# Questions and answers on a nanobody and the helical face of an excisionase family protein

## The surface the binder covers

Q: What is the target, and which part of it does the binder cover?

A: The target is an excisionase family DNA binding protein from Thermoactinomycetaceae. The binder is a nanobody, whose three variable loops (CDR1, CDR2 and CDR3) face two stretches of the target. One runs from Asp14 to Val18, with Thr22 and Met26 nearby. The other runs from Asp49 to Gly54, with Gln57 just beyond. The surface is mostly greasy, with a negative charge at Asp14 and another at Asp49.

Everything here is in silico: the structures are modelled, and the outcomes come from a model's own estimate of the interface, not from measurement.

Target sequence: MNKKIVFTLDEAADYLMVHPQTLYKMCRNGQLPAAKVGRSWRFHRDILDSFLKGEFQNGGNQEKVYHPG

Starting binder sequence: QVQLQESGGGLVQAGGSLRLSCAASGRTSNLAFMGWFRKAPGKEREFVAAIHRRTGITYYADSVKGRFAFSRDNAKNTVYLQMNSLKPEDTAVYYCVAMSLLAFLSRRAESVDYWGQGTQVTVSS

Backbone model:
């Protein structure tokens, strides 16, 4: 019921249980798709879950929003 | 520092079941995964199963899918591996492990952050 859909970097790092700086590097290296809004990264929960599941293709669209640094 | 304490190993006939337990203590907040590796005689240590501690997503090696089931008790900071339909090939020392996200993605024993002492599982024919 109380489900967060869009995460900041710190929230996504907490969700994945990874240090925020490690997640930042992964995004910079293209290992995890994310949107950058100004100086902030944004993550959709579906992307985080798909990453944890090992790039499992799902029947819906996969949103990819990359911002070069 | 993390300590992992395993229990539940033993001798069982083929087709039987065992449940392994692993209690974690210490600084576990940055360890994304708990799981199990096993070492059989003459073989390298291999991944068996894991769970992502925040989301509850579980992972299994192909050789154990459908026979082994992962569960947890968050109040006790404990994970369980229910092993059903055991085969002689499952004979091994089973190690509870804890690892970071990056260590888990490698699936390699060399990347595991913390190991338990191991518990012997022997499946007789």
């Amino acid at each position: 019921m109380n489900k967060k859909i869009v995460f900041t970097l710190d929230e996504a790092a907490d969700y994945l249980m990874v240090h925020p700086q490690t997640l930042y590097k992964m995004c910079r290296n293209g290992q995890l798709p994310a949107a950058k809004v100004g100086r902030s990264w944004r993550f959709h929960r579906d992307i985080l879950d798909s990453f944890l599941k090992g790039e499992f293709q799902n029947g819906g669209n996969q949103e990819k929003v990359y911002h070069p640094g | 520092q993390v300590q992992l304490q395993e229990s539940g190993g033993g001798l069982v006939q083929a087709g039987g079941s065992l449940r392994l337990s692993c209690a974690a203590s210490g600084r576990t907040s940055n360890l994304a995964f708990m799981g199990w590796f096993r070492k059989a005689p003459g073989k390298e240590r291999e991944f068996v199963a894991a769970i992502h501690r925040r989301t509850g997503i579980t992972y299994y090696a192909d050789s154990v899918k459908g026979r082994f089931a992962f569960s947890r008790d968050n109040a006790k900071n404990t994970v369980y591996l229910q092993m059903n339909s055991l085969k002689p090939e499952d004979t091994a020392v089973y190690y509870c492990v804890a690892m970071s996200l990056l260590a888990f993605l490698s699936r390699r024993a060399e990347s595991v952050d913390y190991w338990g002492q191991g518990t012997q599982v022997t499946v007789s024919s």

Residues are numbered sequentially along each chain as shown, not by an antibody numbering scheme.

Q: How does the starting design sit on this surface?

A: In the model, the binder's Arg54 (CDR2) forms a salt bridge with the target's Asp14, and its side chain hydrogen-bonds to the backbone there. The binder's His52, Ile57 and Tyr59 (CDR2) gather around the target's Leu52, while Leu101, Leu102 and Leu105 (CDR3) cover Leu16, Val18, Thr22 and Phe51. Each round below changes the best design so far.

## The Asp14 to Val18 stretch

Q: Can you tell me, please, whether binding to the target gets worse or better with the A32V, L101D variant? Ala32 (CDR1) rests on the target's Met17, and Leu101 (CDR3) sits against Leu16, Val18 and Phe51.

A: Worse, most likely, so the starting design stays the best so far. The model finds no reliable placement for either new side chain. A probable reason is that Asp101 brings a negative charge into a greasy patch, though the two mutations are not tested apart.

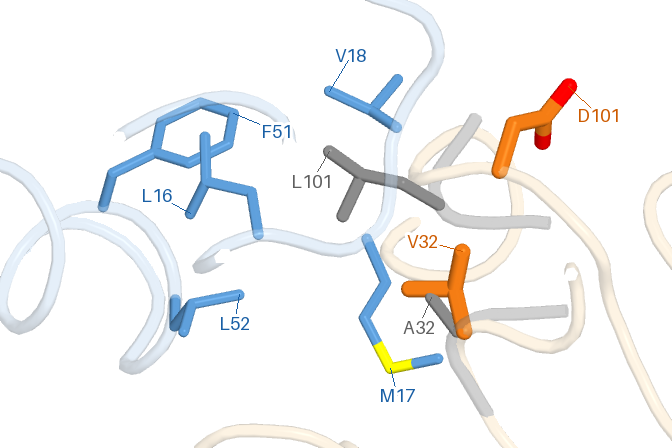
A32V and L101D near the target's Leu16, Met17, Val18 and Phe51, with old side chains gray, new ones orange and target residues blue. Here and below, any dashes link polar atoms that lie close in one sampled model; some don't hold up in repeat predictions, and the text doesn't count them.

Q: If R54V went into the binder, would the complex with the target be more or less stable? Arg54 (CDR2) holds Asp14 by a salt bridge and a hydrogen bond to its backbone, and also lies against Tyr15 and Met17.

A: Less stable, by a large predicted margin, and Arg54 is kept. No trustworthy position emerges for Val54. Valine has neither charge nor hydrogen-bonding groups in its side chain, so it cannot replace the link to Asp14, which probably explains the drop. This mutation is tested alone, so the loss belongs to it.

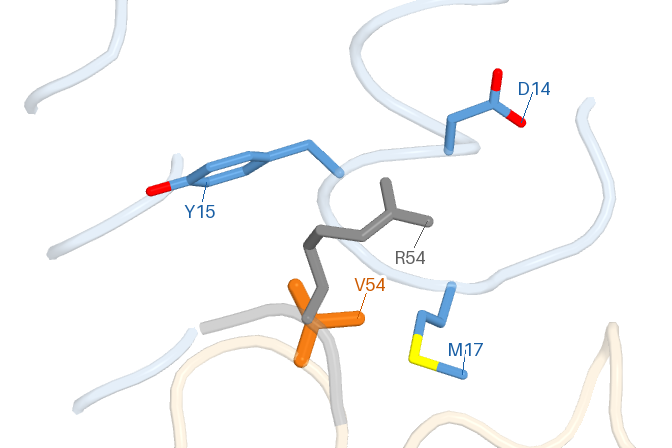
R54V beside the target's Asp14, Tyr15 and Met17.

## The Phe51 and Leu52 ridge

Q: In which direction does the pair F104Y, L105F push binding? Both residues are in CDR3. Phe104 has no steady contact with the target, while Leu105 sits against Phe51.

A: Upward, the model predicts, and both mutations carry forward into a new best design so far. Tyr104 now hydrogen-bonds through its side chain to the backbone of the target's Leu52, and Phe105 still covers Phe51. The whole pose shifts: the binder's Phe33 reaches Leu52 and Ile57 reaches Asp49, while Tyr59 lets go of Leu52. The hydroxyl that tyrosine adds is a likely contributor, but the pair is not separated.

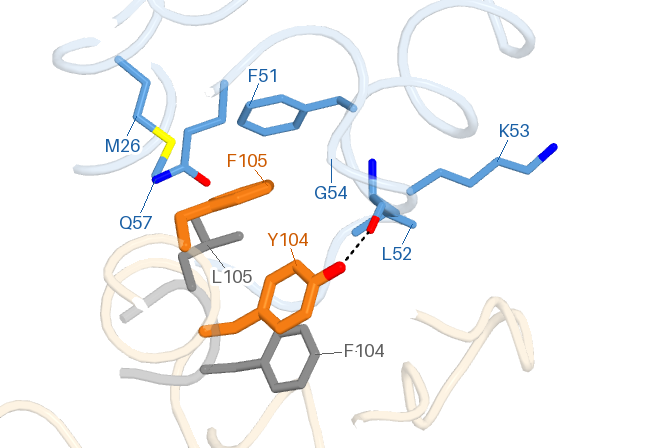
F104Y and L105F near the target's Phe51, Leu52 and Gly54.

Q: Is binding to the target preserved, improved, or reduced following A32K together with I57Y? Ala32 (CDR1) now makes only loose contact with Leu16 and Met17, and Ile57 (CDR2) lies against Asp49, Leu52 and Lys53.

A: Reduced, and heavily, according to the prediction; neither mutation is kept. Where Lys32 and Tyr57 would settle is unclear. Both are much bulkier than the residues they replace, so crowding is a fair guess, but the round cannot say which one does the harm.

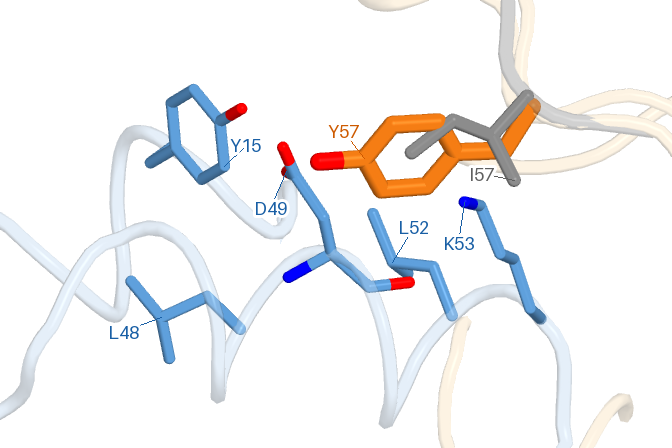
I57Y, laid onto the earlier design's pose, near the target's Asp49, Leu52 and Lys53.

Q: I am working through a panel of designs and would really appreciate your view: does F105V make the binder stick better to the target? Phe105 (CDR3) covers the target's Phe51.

A: Yes, it is predicted to improve binding, and Val105 joins the best design so far. The smaller side chain still touches Phe51, and the binder's Tyr59 now gains contact with Lys53 and Gly54. Perhaps a compact greasy residue leaves its neighbors more room. Valine beats phenylalanine here, but it is never compared directly with the original leucine.

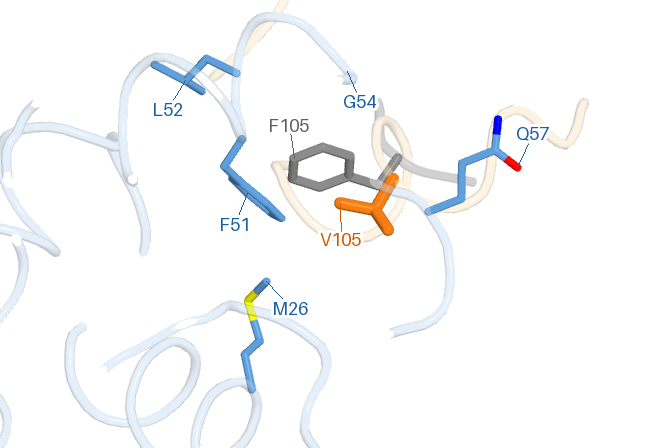
F105V near the target's Phe51, Leu52 and Gly54.

## Where all three loops meet the target

Q: Would L31I, F33L and L101H together leave the binder binding the target any differently from the best design so far? In CDR1, Leu31 only grazes Met17 and Phe33 lies on Leu52. In CDR3, Leu101 sits among Leu16, Val18, Met26 and Phe51.

A: Yes, far more weakly, if the model is right, so all three are dropped. It gives no dependable view of the new contacts. Histidine is more polar than leucine and may suit that greasy pocket poorly, but the loss cannot be pinned on one mutation.

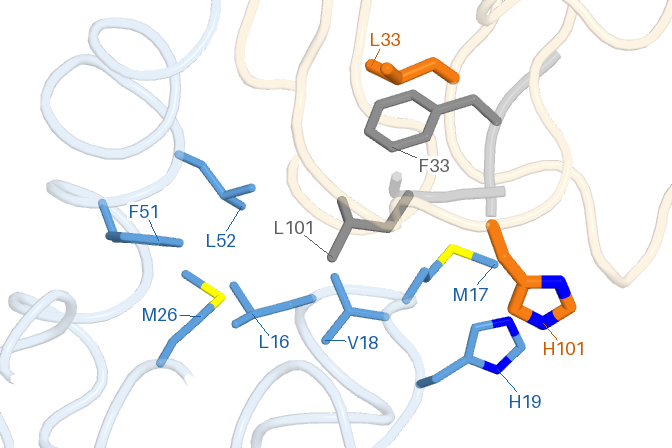
F33L and L101H near the target's Leu16, Val18, Met26, Phe51 and Leu52.

Q: Can you tell me, please, whether binding to the target gets worse or better with the R53L, I57R, Y59T variant? All three are in CDR2. Arg53 lightly touches Met17, Ile57 covers Asp49, Leu52 and Lys53, and Tyr59 rests on Lys53 and Gly54.

A: Worse, most likely, and by a wide margin; the best design so far is unchanged. None of the new side chains can be placed with confidence. Arg57 would put a positive charge close to the target's Lys53, which may repel it, though the other two changes could matter as much.

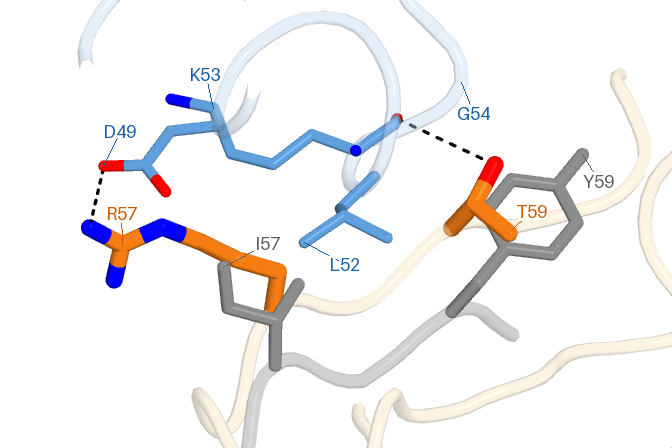
I57R and Y59T near the target's Asp49, Leu52, Lys53 and Gly54.

Q: If A32Y, R54E and Y59Q went into the binder, would the complex with the target be more or less stable? Ala32 (CDR1) loosely meets Leu16 and Met17, Arg54 (CDR2) pairs with Asp14, and Tyr59 (CDR2) rests on Lys53 and Gly54.

A: Much less stable, the model expects, and none of the three is adopted. The modelled contacts of the new residues are too uncertain to read. Glu54 would set a negative charge facing the negative Asp14, a likely source of trouble, but its share of the loss is unknown.

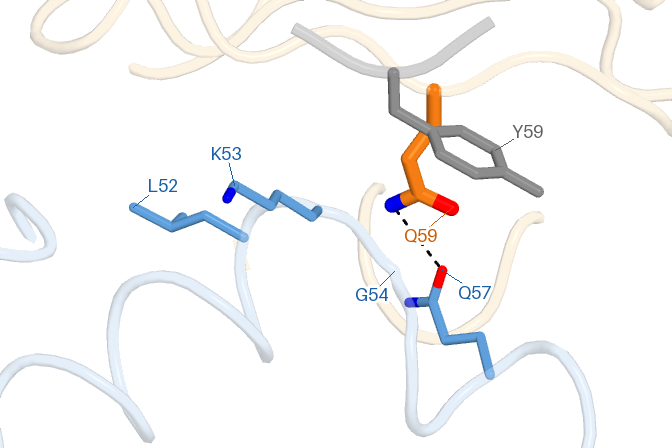
Y59Q near the target's Leu52, Lys53 and Gly54.

Q: In which direction does L31I push binding? Leu31 (CDR1) just grazes the target's Met17.

A: Nowhere; the prediction stays put, and the best design so far keeps Leu31. Ile31 grazes Met17 in the same way. The two side chains are equally greasy and the same size, which fits the lack of change.

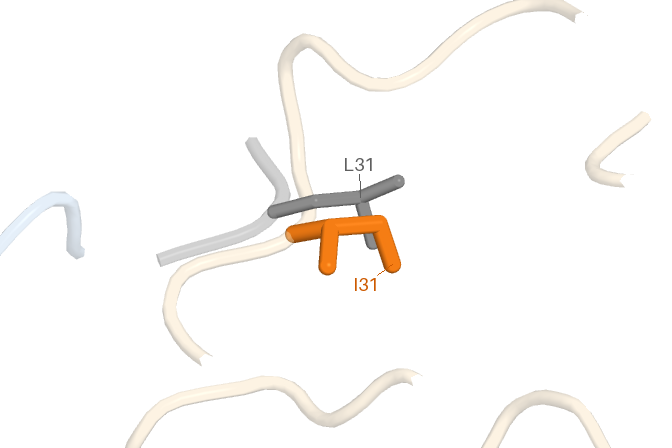
L31I in CDR1, where no target residue is close enough to be drawn.

Q: Is binding to the target preserved, improved, or reduced following F33M, Y104S and R107K? Phe33 (CDR1) lies on Leu52, Tyr104 (CDR3) touches Leu52 and hydrogen-bonds to its backbone, and Arg107 (CDR3) passes close to Gly54.

A: Reduced, with a large predicted loss, and all three are set aside. The new arrangement is not resolved. Serine is small and lacks tyrosine's ring, so it probably covers Leu52 poorly, but the mutations are tested only as a group.

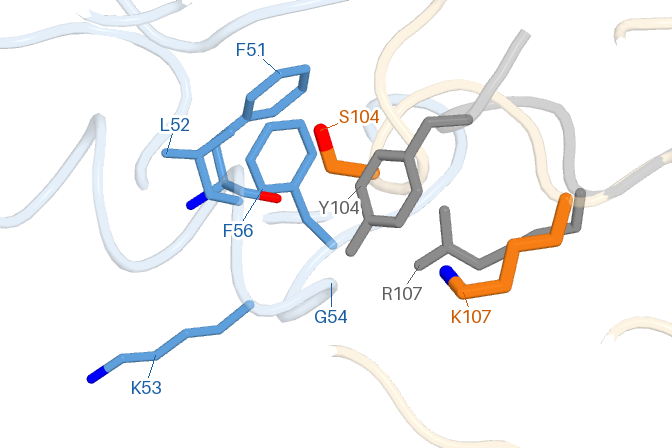
Y104S and R107K, laid onto the earlier design's pose, near the target's Leu52, Lys53 and Gly54.

Q: I am working through a panel of designs and would really appreciate your view: does the trio R54S, T58K, L101Q make the binder stick better to the target? Arg54 (CDR2) pairs with Asp14, Thr58 (CDR2) skims Lys53, and Leu101 (CDR3) fills the space between Leu16, Val18, Met26 and Phe51.

A: No, it is predicted to make binding far worse, and the best design so far stands. The model commits to no clear position for the replacements. Ser54 has no charge with which to pair with Asp14, one plausible cause among the three changes.

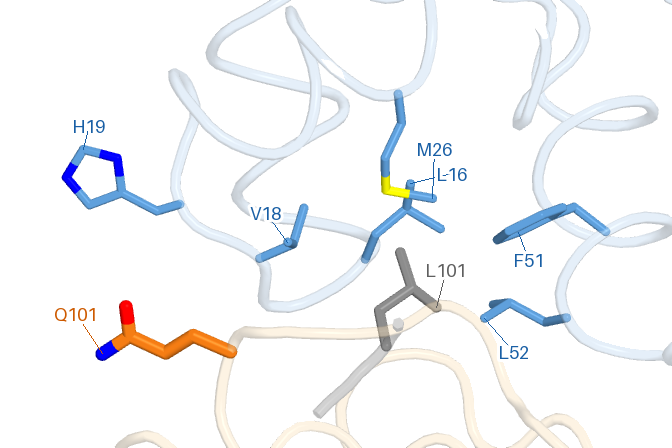
L101Q, laid onto the earlier design's pose, near the target's Leu16, Val18, Met26 and Phe51.

## Tyr15 and the Gly54 turn

Q: Would T55W leave the binder binding the target any differently from the best design so far? Thr55 (CDR2) sits against the target's Tyr15 and Leu52.

A: Yes, far more weakly, by the model's estimate, so Thr55 remains. Trp55 has no well-defined place in the modelled complex. Tryptophan is much larger than threonine and probably does not fit the space between the surfaces. As the only mutation, it accounts for the whole drop.

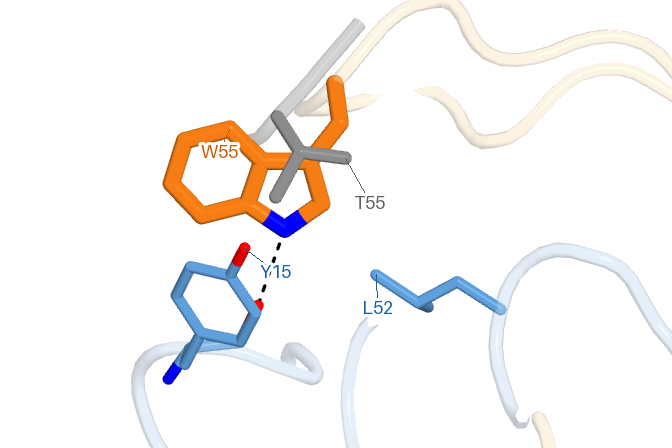
T55W near the target's Tyr15 and Leu52.

Q: Can you tell me, please, whether binding to the target gets worse or better with the R107N variant? Arg107 (CDR3) has only a passing contact with Gly54.

A: Worse, most likely, and by a lot; Arg107 stays. Yet Asn107 appears to gain contacts, touching the target's His67 and Pro68 and hydrogen-bonding to the backbone of His67. Those contacts do not explain the result. The loss of arginine's positive charge may play a part.

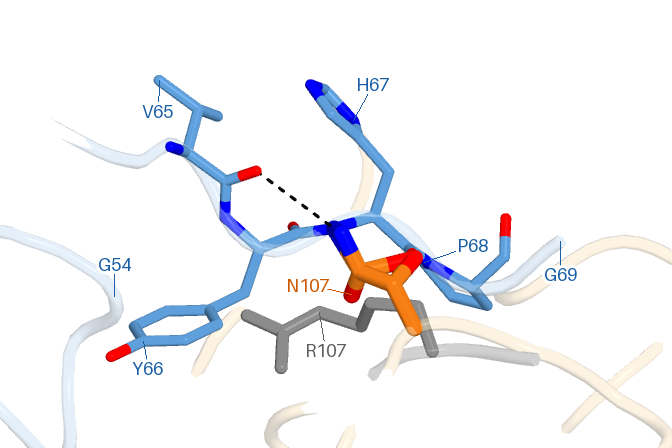
R107N near the target's Gly54, His67 and Pro68.

Q: If F33L, Y59W and R107H went into the binder, would the complex with the target be more or less stable? Phe33 (CDR1) covers Leu52, Tyr59 (CDR2) rests on Lys53 and Gly54, and Arg107 (CDR3) comes near Gly54.

A: Less stable, with a steep predicted fall, and no mutation is kept. The new contacts cannot be made out. Leu33 gives up an aromatic ring over Leu52, which may hurt, but nothing here separates it from the other two.

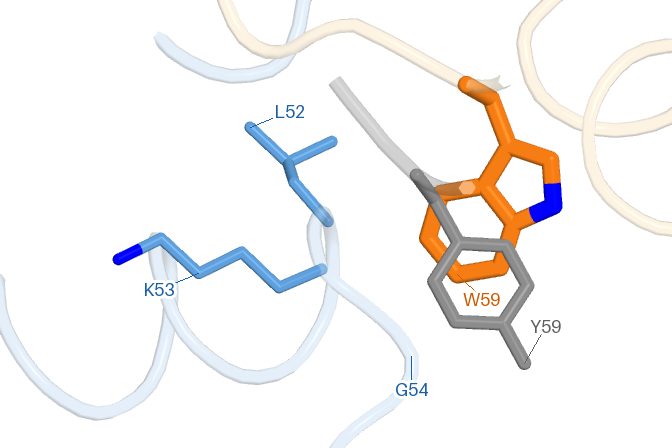
Y59W near the target's Leu52, Lys53 and Gly54.

Q: In which direction do S29P, T55I and I57M together push binding? Ser29 (CDR1) brushes Met17, Thr55 (CDR2) meets Tyr15 and Leu52, and Ile57 (CDR2) covers Asp49, Leu52 and Lys53.

A: Downward, and far, the model predicts; the best design so far is untouched. It offers no firm placement for the new residues, so the contacts leave the cause open. Isoleucine does lose threonine's polar hydroxyl, a possible factor.

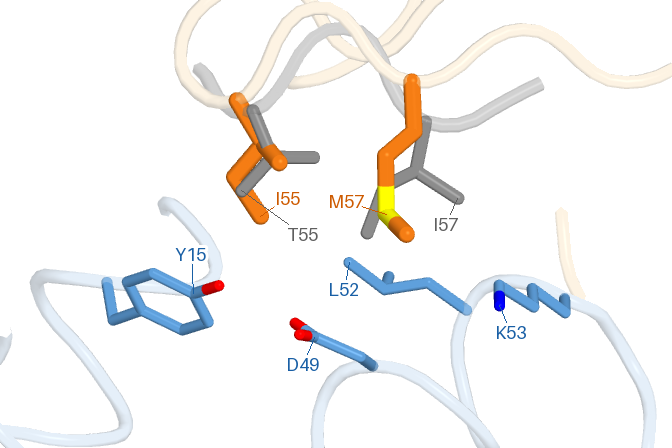
T55I and I57M near the target's Tyr15, Asp49, Leu52 and Lys53.

Q: Is binding to the target preserved, improved, or reduced following L31I, M34L and R107K? Leu31 (CDR1) grazes Met17, Met34 (CDR1) has no steady contact with the target, and Arg107 (CDR3) comes near Gly54.

A: Improved, by prediction, and all three carry forward. Lys107 now hydrogen-bonds to the target's Gln57, while Ile31 still grazes Met17 and Leu34 still makes no steady contact. Since L31I alone changes nothing, the gain probably lies with M34L, R107K or both. Lysine keeps the positive charge at 107, which may help.

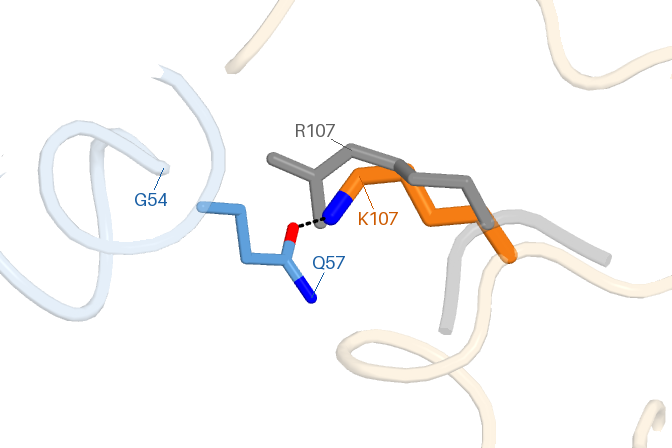
R107K near the target's Gly54 and Gln57.

## The complete interface

Q: Which design is the overall best, and how does it differ from the start?

A: It is the design from the last round, with L31I, M34L, F104Y, L105V and R107K relative to the start. It is predicted to bind far better than the starting design, though the model is only moderately confident in the interface.

Final binder sequence: QVQLQESGGGLVQAGGSLRLSCAASGRTSNIAFLGWFRKAPGKEREFVAAIHRRTGITYYADSVKGRFAFSRDNAKNTVYLQMNSLKPEDTAVYYCVAMSLLAYVSKRAESVDYWGQGTQVTVSS

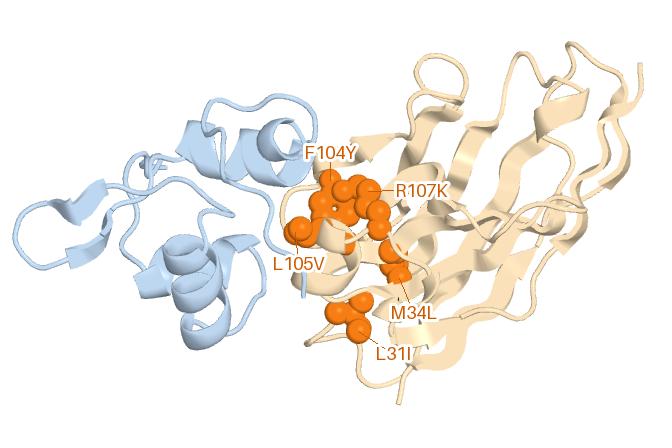
The whole final complex, with the target pale blue, the binder pale orange and the side chains that differ from the start as orange spheres.

## What this target wants from a binder

Q: Which positions carry the interface, and what does each need?

A: The predictions most clearly favor Arg54, whose positive charge answers the target's Asp14. Losing it alone is costly, and both other rounds that replace it also fail. Position 55 favors the small, polar threonine: tryptophan alone is harmful, and isoleucine fails in company.

Around Phe51 and Leu52, the predictions favor greasy side chains that fit. Valine at 105 does better than phenylalanine. Leu101, Phe33 and Ile57 look worth keeping, since every round that changes them loses, but always alongside other mutations. The same doubt applies to Tyr59 and to the small Ala32. Tyr104 offers both a ring and a hydrogen bond to Leu52, though its own contribution is never isolated.

At 107, a positive charge seems to suit the Gly54 turn. Asparagine alone is harmful, and lysine appears in the best design, although it also appears in a round that fails.

Q: And what is best avoided?

A: The predictions advise against removing or reversing the charge at 54, and against forcing a large side chain in at 55. With less certainty, they also warn against polar or charged residues at 101. New contacts alone are no guarantee, as R107N shows, while a swap between similar side chains at the loose edge, such as L31I, can simply change nothing.